Engineer: The target is the lactose operon repressor from Enterobacterales: MNKRQATLEDVAKEAGVSQQTVSRVLNNPDIVSERTRNKVLGAMNTLNYVPNRSAQILAAKPCRRLA

The starting minibinder is: SKRMRIARIIAKYKRLLDEEVKKAIKNGLEIDMDVMDEVMDKVDNMVYDEMRRNGIMVHDIAKETDAYIRKVQKKYIAKQAAQ

In silico complex, binder last:
């Protein structure tokens, strides 16, 4: 039922971790265990999650669509 | 102010993280990434209600709390690897 863009909360619920843990996987993955990183990354793929900072970087690429 | 409430939550997080790590060490546990995950998850849950009550989002505290976690891991995990 998630027609809207997945949130950090949605990923946390899917992965069975805290929202803070999801943030750590995105911003400081090396402070999270490999086991936990895999759970969170899997949840992000399942939900097609677009992280704020990574989405900002991707949107700045010159080869993508116009504004 | 919101800034003061954010600072209070960050300070609480740091204190609770230190306490849970000390507890694990006192119980004879080796501080590794799996133990740190458990400690971090526990402390995350302990501050959750206060964050919700104060309208504080993860991004408000993440930079400072993640930096502190790294400091704790560097202190205990690197030392353990050197032993």
């Amino acid at each position: 039922m998630n027609k809207r863009q997945a949130t950090l909360e949605d990923v946390a619920k899917e992965a069975g971790v805290s929202q803070q843990t999801v943030s750590r996987v995105l911003n400081n993955p090396d402070i999270v265990s490999e086991r936990t990183r895999n759970k969170v990354l899997g949840a992000m793929n399942t939900l097609n999650y677009v992280p704020n900072r990574s989405a900002q970087i991707l949107a700045a690429k010159p080869c993508r669509r116009l504004a | 102010s919101k800034r003061m409430r954010i600072a209070r939550i960050i300070a609480k997080y740091k204190r609770l993280l230190d306490e849970e790590v000390k507890k694990a060490i006192k119980n004879g546990l080796e501080i590794d990434m799996d133990v740190m995950d458990e400690v971090m998850d526990k402390v995350d849950n302990m501050v959750y209600d206060e964050m919700r009550r104060n309208g504080i989002m993860v991004h408000d505290i993440a930079k400072e709390t993640d930096a502190y976690i790294r400091k704790v891991q560097k202190k205990y995990i690197a030392k353990q690897a050197a032993q």

Analyst: All structures and binding outcomes here are computed predictions, not measurements.

Engineer: What does M51→E do in the binder's second helix?

Analyst: It is predicted to be neutral. Either side chain only grazes the target's Q20, and the starting design remains the baseline.

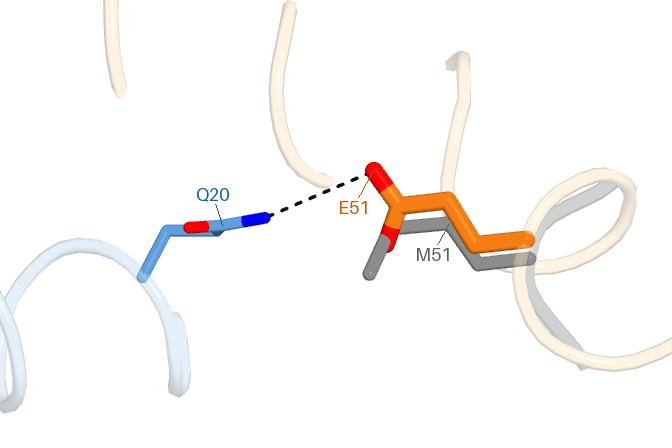
M51→E beside target Q20, with the old side chain gray, the new one orange and target residues blue. The close-ups each come from a single predicted structure, whose polar contacts are dashed; only those that persist from model to model count as bonds in the text.

Engineer: And D44→E, in the same helix?

Analyst: That variant ranks worse. Both acids hydrogen-bond to target S18, rest against S18 and Q20, and form a salt bridge with R24. Binder D41 even gains a hydrogen bond to target T21, so the contacts don't explain the loss.

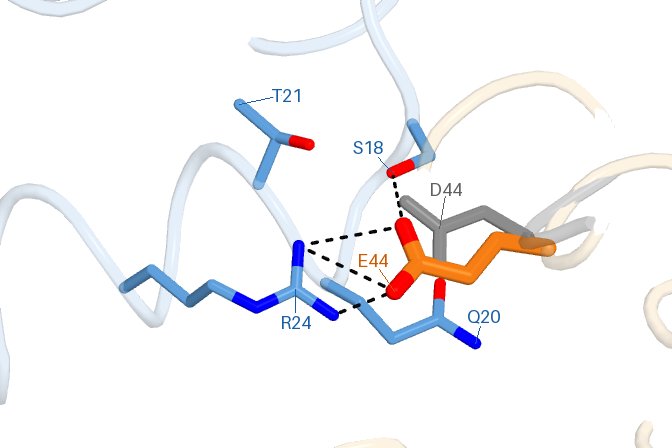
D44→E near target S18, Q20, T21 and R24, with the old binder overlaid on the new pose.

Engineer: What about D44→M?

Analyst: Also a predicted loss. Methionine still touches target S18 and Q20 but gives up the hydrogen bond and salt bridge. New hydrogen bonds from binder D41 and T65, to target T21 and Q20 respectively, apparently don't compensate.

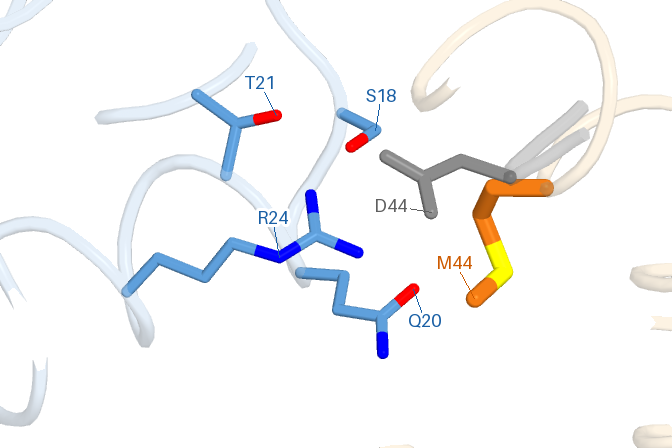
D44→M with target S18, Q20, T21 and R24.

Engineer: How does Y48→N/Q73→P fare?

Analyst: It ranks level with the baseline and isn't kept. Binder position 48 trades a faint contact with target Q19 for a hydrogen bond to Q20. In helix 3, proline loses glutamine's packing and backbone hydrogen bond with target I31. The effects may cancel, but neither is isolated.

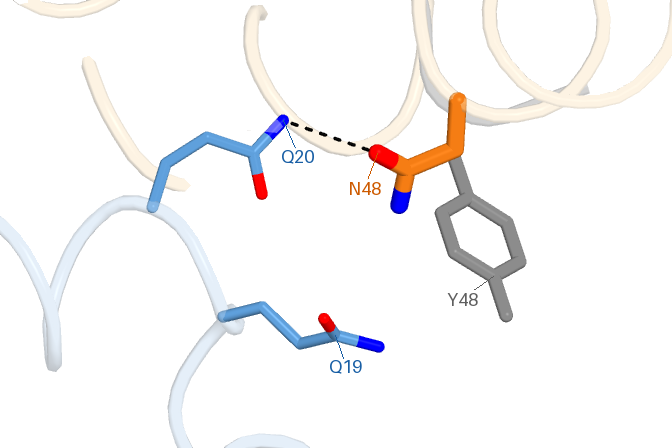
Y48→N with target Q19 and Q20.

Engineer: And D44→E/D66→N?

Analyst: The pair is predicted to be deleterious. Binder E44 keeps its salt bridge to target R24, but uncharged N66 has only a hydrogen bond there. Binder I69 also loses contact with target I31, and binder R70 its hydrogen bond to target N28. Since D44→E is unfavorable alone, the share due to D66→N is unclear.

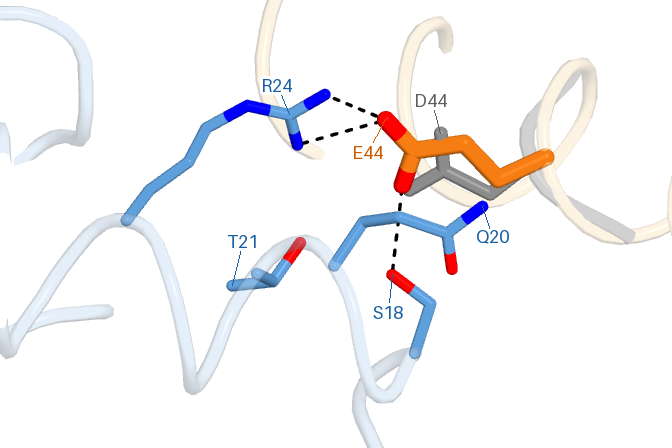
D44→E near target S18, Q20, T21 and R24, with the old binder superimposed on the new pose.

Engineer: What happens with Q73→L?

Analyst: A predicted gain, and it becomes the baseline. Leucine gives up the hydrogen bond to the backbone of target I31 but still lies against that residue. A nonpolar neighbor probably suits isoleucine better than an amide does.

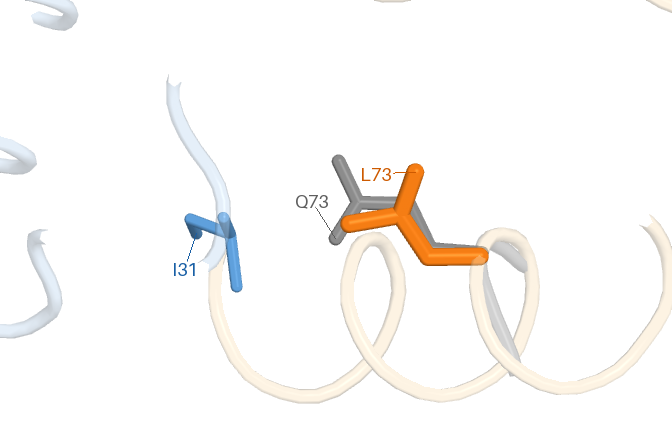
Q73→L beside target I31.

Engineer: And R70→Y, one turn back along helix 3?

Analyst: It ranks worse. Tyrosine preserves the contact with target I31 but loses arginine's salt bridge to D30 and hydrogen bond to N28. Packing alone seems insufficient at this spot on the target's loop.

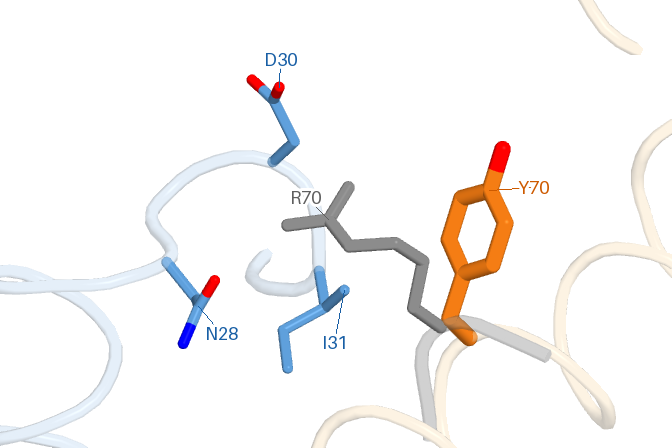
R70→Y with target N28, D30 and I31.

Engineer: What about M40→R/L73→F?

Analyst: The predicted loss is large. Binder M40 lies against target R24, so arginine there brings two positive charges together, despite hydrogen-bonding to the backbone of target I31. Binder F73 meanwhile loses leucine's steady contact with I31. Either mutation could be responsible, or both.

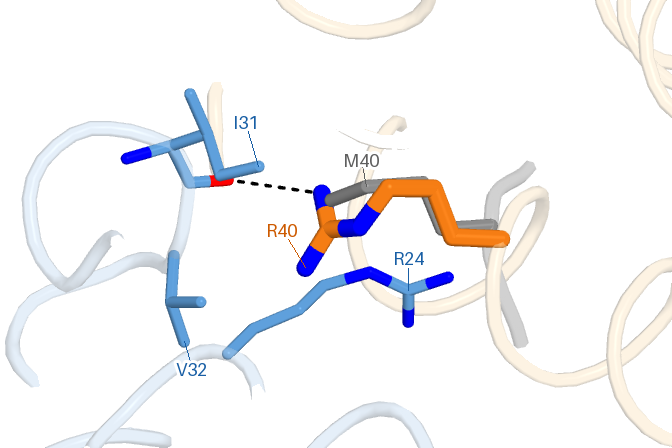
M40→R with target R24, I31 and V32.

Engineer: How does D44→E do on the baseline carrying L73?

Analyst: It ranks far worse. Glutamate retains the bonds to target S18 and R24 and adds a hydrogen bond to T21, though it no longer packs against S18. That hardly explains so large a drop. Perhaps the longer side chain fits less comfortably, which could apply to methionine too.

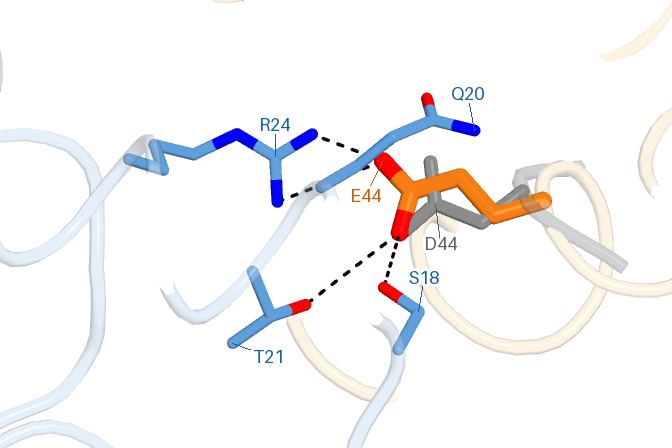
D44→E with target S18, Q20, T21 and R24.

Engineer: And D41→Q, in helix 2?

Analyst: The ranking is essentially unchanged, so D41 stays. A glancing contact with target S18 gives way to packing against V17, with no new hydrogen bond.

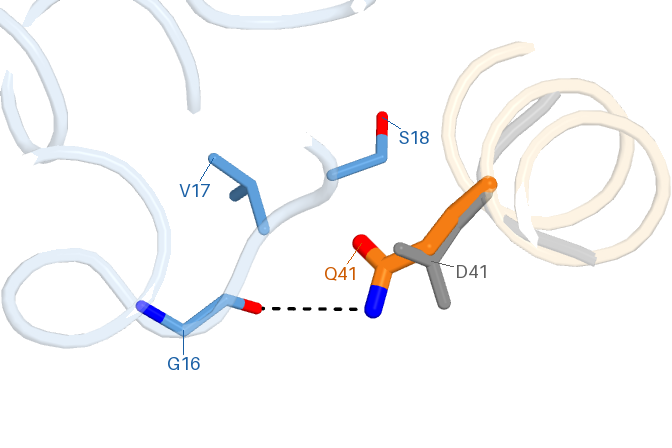
D41→Q near target G16, V17 and S18, with the old binder overlaid on the new pose.

Engineer: What does A62→W do in helix 3?

Analyst: It is predicted to be neutral and isn't carried forward. Alanine scarcely reaches target S23, while tryptophan leans on N27. The added bulk brings no evident benefit.

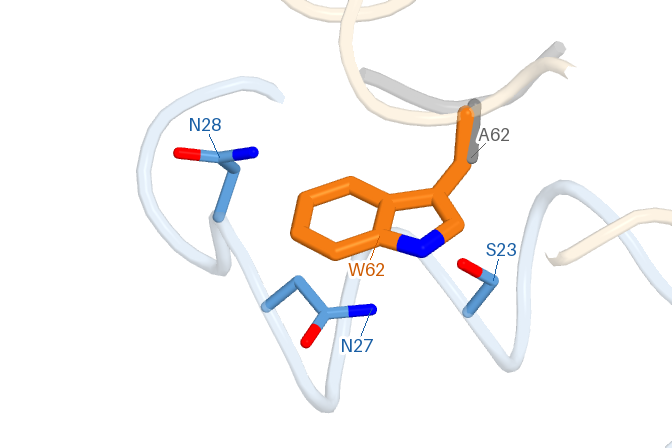
A62→W with target S23, N27 and N28.

Engineer: How about Y13→F/M33→H?

Analyst: Together they give a predicted loss. Removing the hydroxyl from Y13, in binder helix 1, removes its hydrogen bond to target R24. In helix 2, methionine covers target I31, V32 and S33, whereas histidine keeps only S33. Binder V58 also loses contact with target Q19. The two mutations' effects can't be separated.

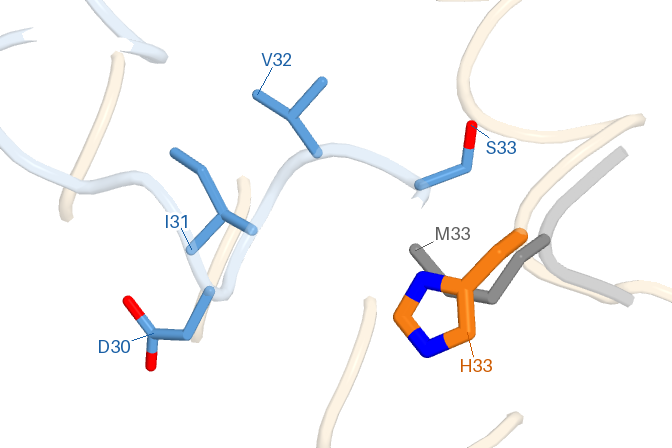
M33→H with target D30, I31, V32 and S33.

Engineer: And D66→K?

Analyst: That is predicted to be strongly deleterious. Lysine still hydrogen-bonds to target N28, but the salt bridge to R24 and the packing against I31 disappear, as does binder R70's hydrogen bond to N28. Reversing the charge beside the target's arginine is the likely cost.

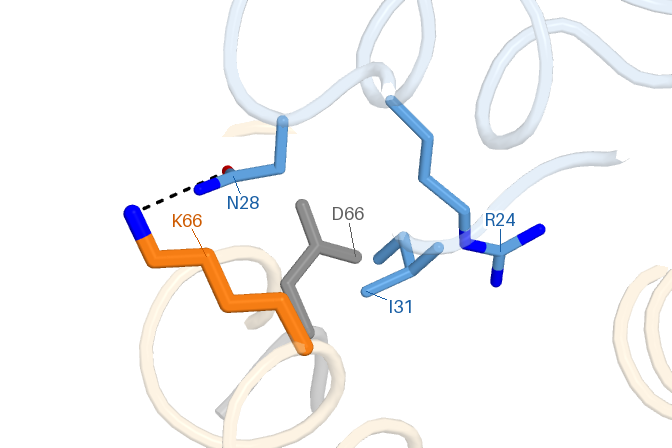
D66→K with target R24, N28 and I31.

Engineer: What about M33→N/D41→E?

Analyst: This variant ranks better, and both mutations join the baseline. Binder N33 sheds the packing against target I31 and V32, keeps S33 and hydrogen-bonds to the backbone of D30. Where binder D41 only brushes target S18, E41 lies against V17 and S18 and hydrogen-bonds to T21 and to S18's side chain and backbone. Glutamate's extra reach plausibly helps, though neither mutation appears alone.

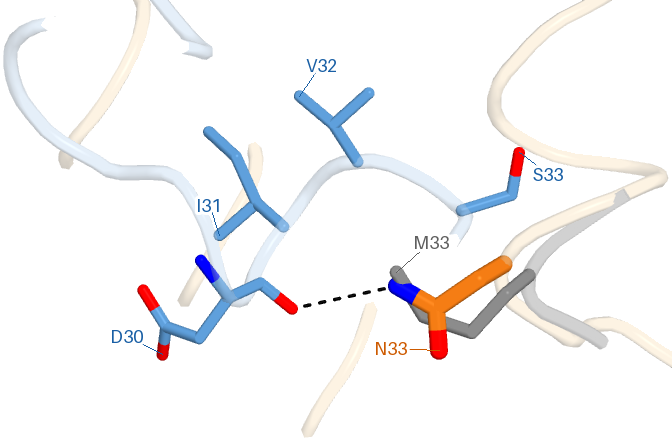
M33→N near target D30, I31, V32 and S33, with the old binder overlaid on the new pose.

Engineer: How does E41→Q/D66→F fare?

Analyst: It brings a large predicted loss. Binder Q41 keeps only the contact with target V17. Binder F66 spreads across target S23, R24, N28 and I31 but forms neither aspartate's salt bridge nor its hydrogen bond, and binder R70 loses its bond to N28. The missing polar contacts probably outweigh a salt bridge gained between binder D34 and target R35.

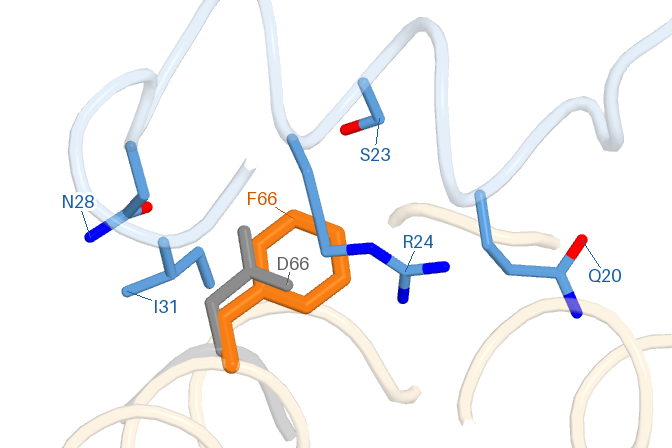
D66→F with target Q20, S23, R24, N28 and I31.

Engineer: And E41→M/K63→Q?

Analyst: It ranks worse than the baseline. Methionine touches target V17 but loses the hydrogen bonds to S18 and T21. Binder position 63 makes no lasting target contact either way, so E41→M is the likelier cause, though it isn't isolated.

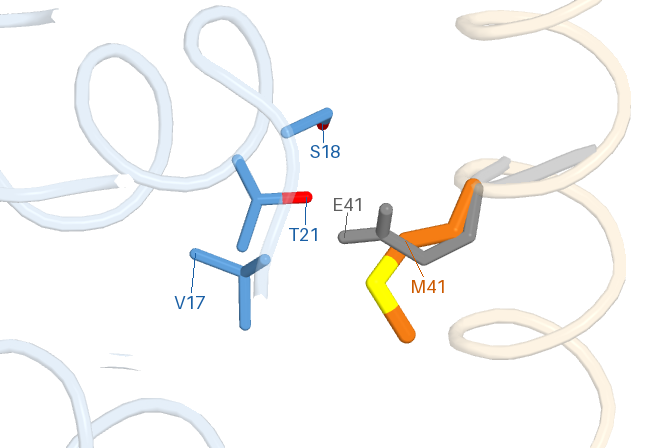
E41→M with target V17, S18 and T21.

Engineer: What does M40→N do?

Analyst: It is predicted to be beneficial and is kept. Both side chains lie against target R24, and the differences appear elsewhere. Binder N33 gains packing against target I31 and a hydrogen bond to V32's backbone, while binder D44 gains a backbone hydrogen bond to target Q20. The smaller residue may let helix 2 settle closer.

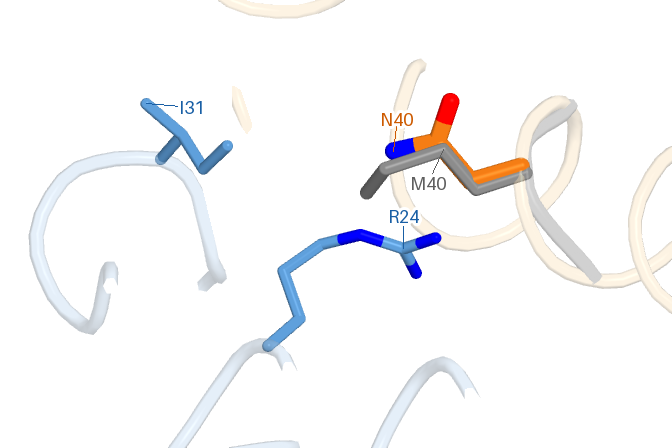
M40→N with target R24 and I31.

Engineer: Which design ranks best overall?

Analyst: The one carrying M33→N/M40→N/D41→E/Q73→L. It ranks far better than the start, and its interface is predicted with confidence.

Its sequence is: SKRMRIARIIAKYKRLLDEEVKKAIKNGLEIDNDVMDEVNEKVDNMVYDEMRRNGIMVHDIAKETDAYIRKVLKKYIAKQAAQ

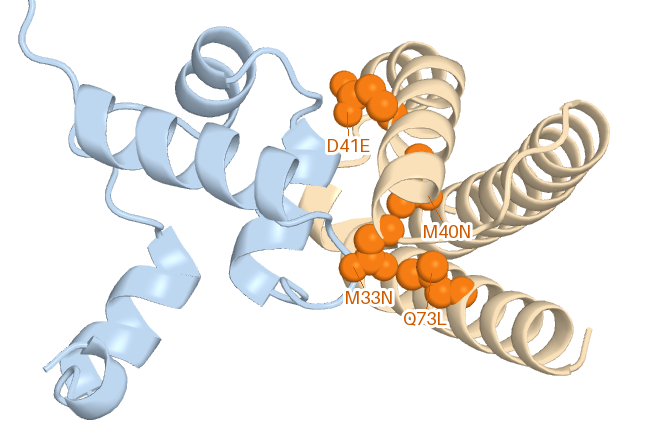
The final complex, with the target pale blue, the binder pale orange and the side chains that differ from the start as orange spheres.

Engineer: So what does this target want from a binder?

Analyst: The predictions favor well-placed acids. Binder D44 and D66 both pair with target R24, which also takes a hydrogen bond from Y13 and rests against a compact, uncharged N40. Length appears to matter as well as charge: aspartate is preferred at binder position 44, while glutamate at 41 reaches target S18 and T21.

Along the target's loop from N28 to S33, they favor binder L73 against I31, R70 for N28 and D30, and N33, alongside E41, for backbone hydrogen bonds. The modelled interface also pairs binder D34 with target R35, D37 with S33 and T36, and Y48 with Q19, while binder V58 and I69 supply nonpolar packing, though no variant tests these individually.

The predictions argue against longer side chains at binder position 44, lysine at 66 and tyrosine at 70. Less certainly, because the evidence comes from paired mutations, they disfavor an uncharged residue at 66, a positive charge at 40 and giving up E41's hydrogen bonds.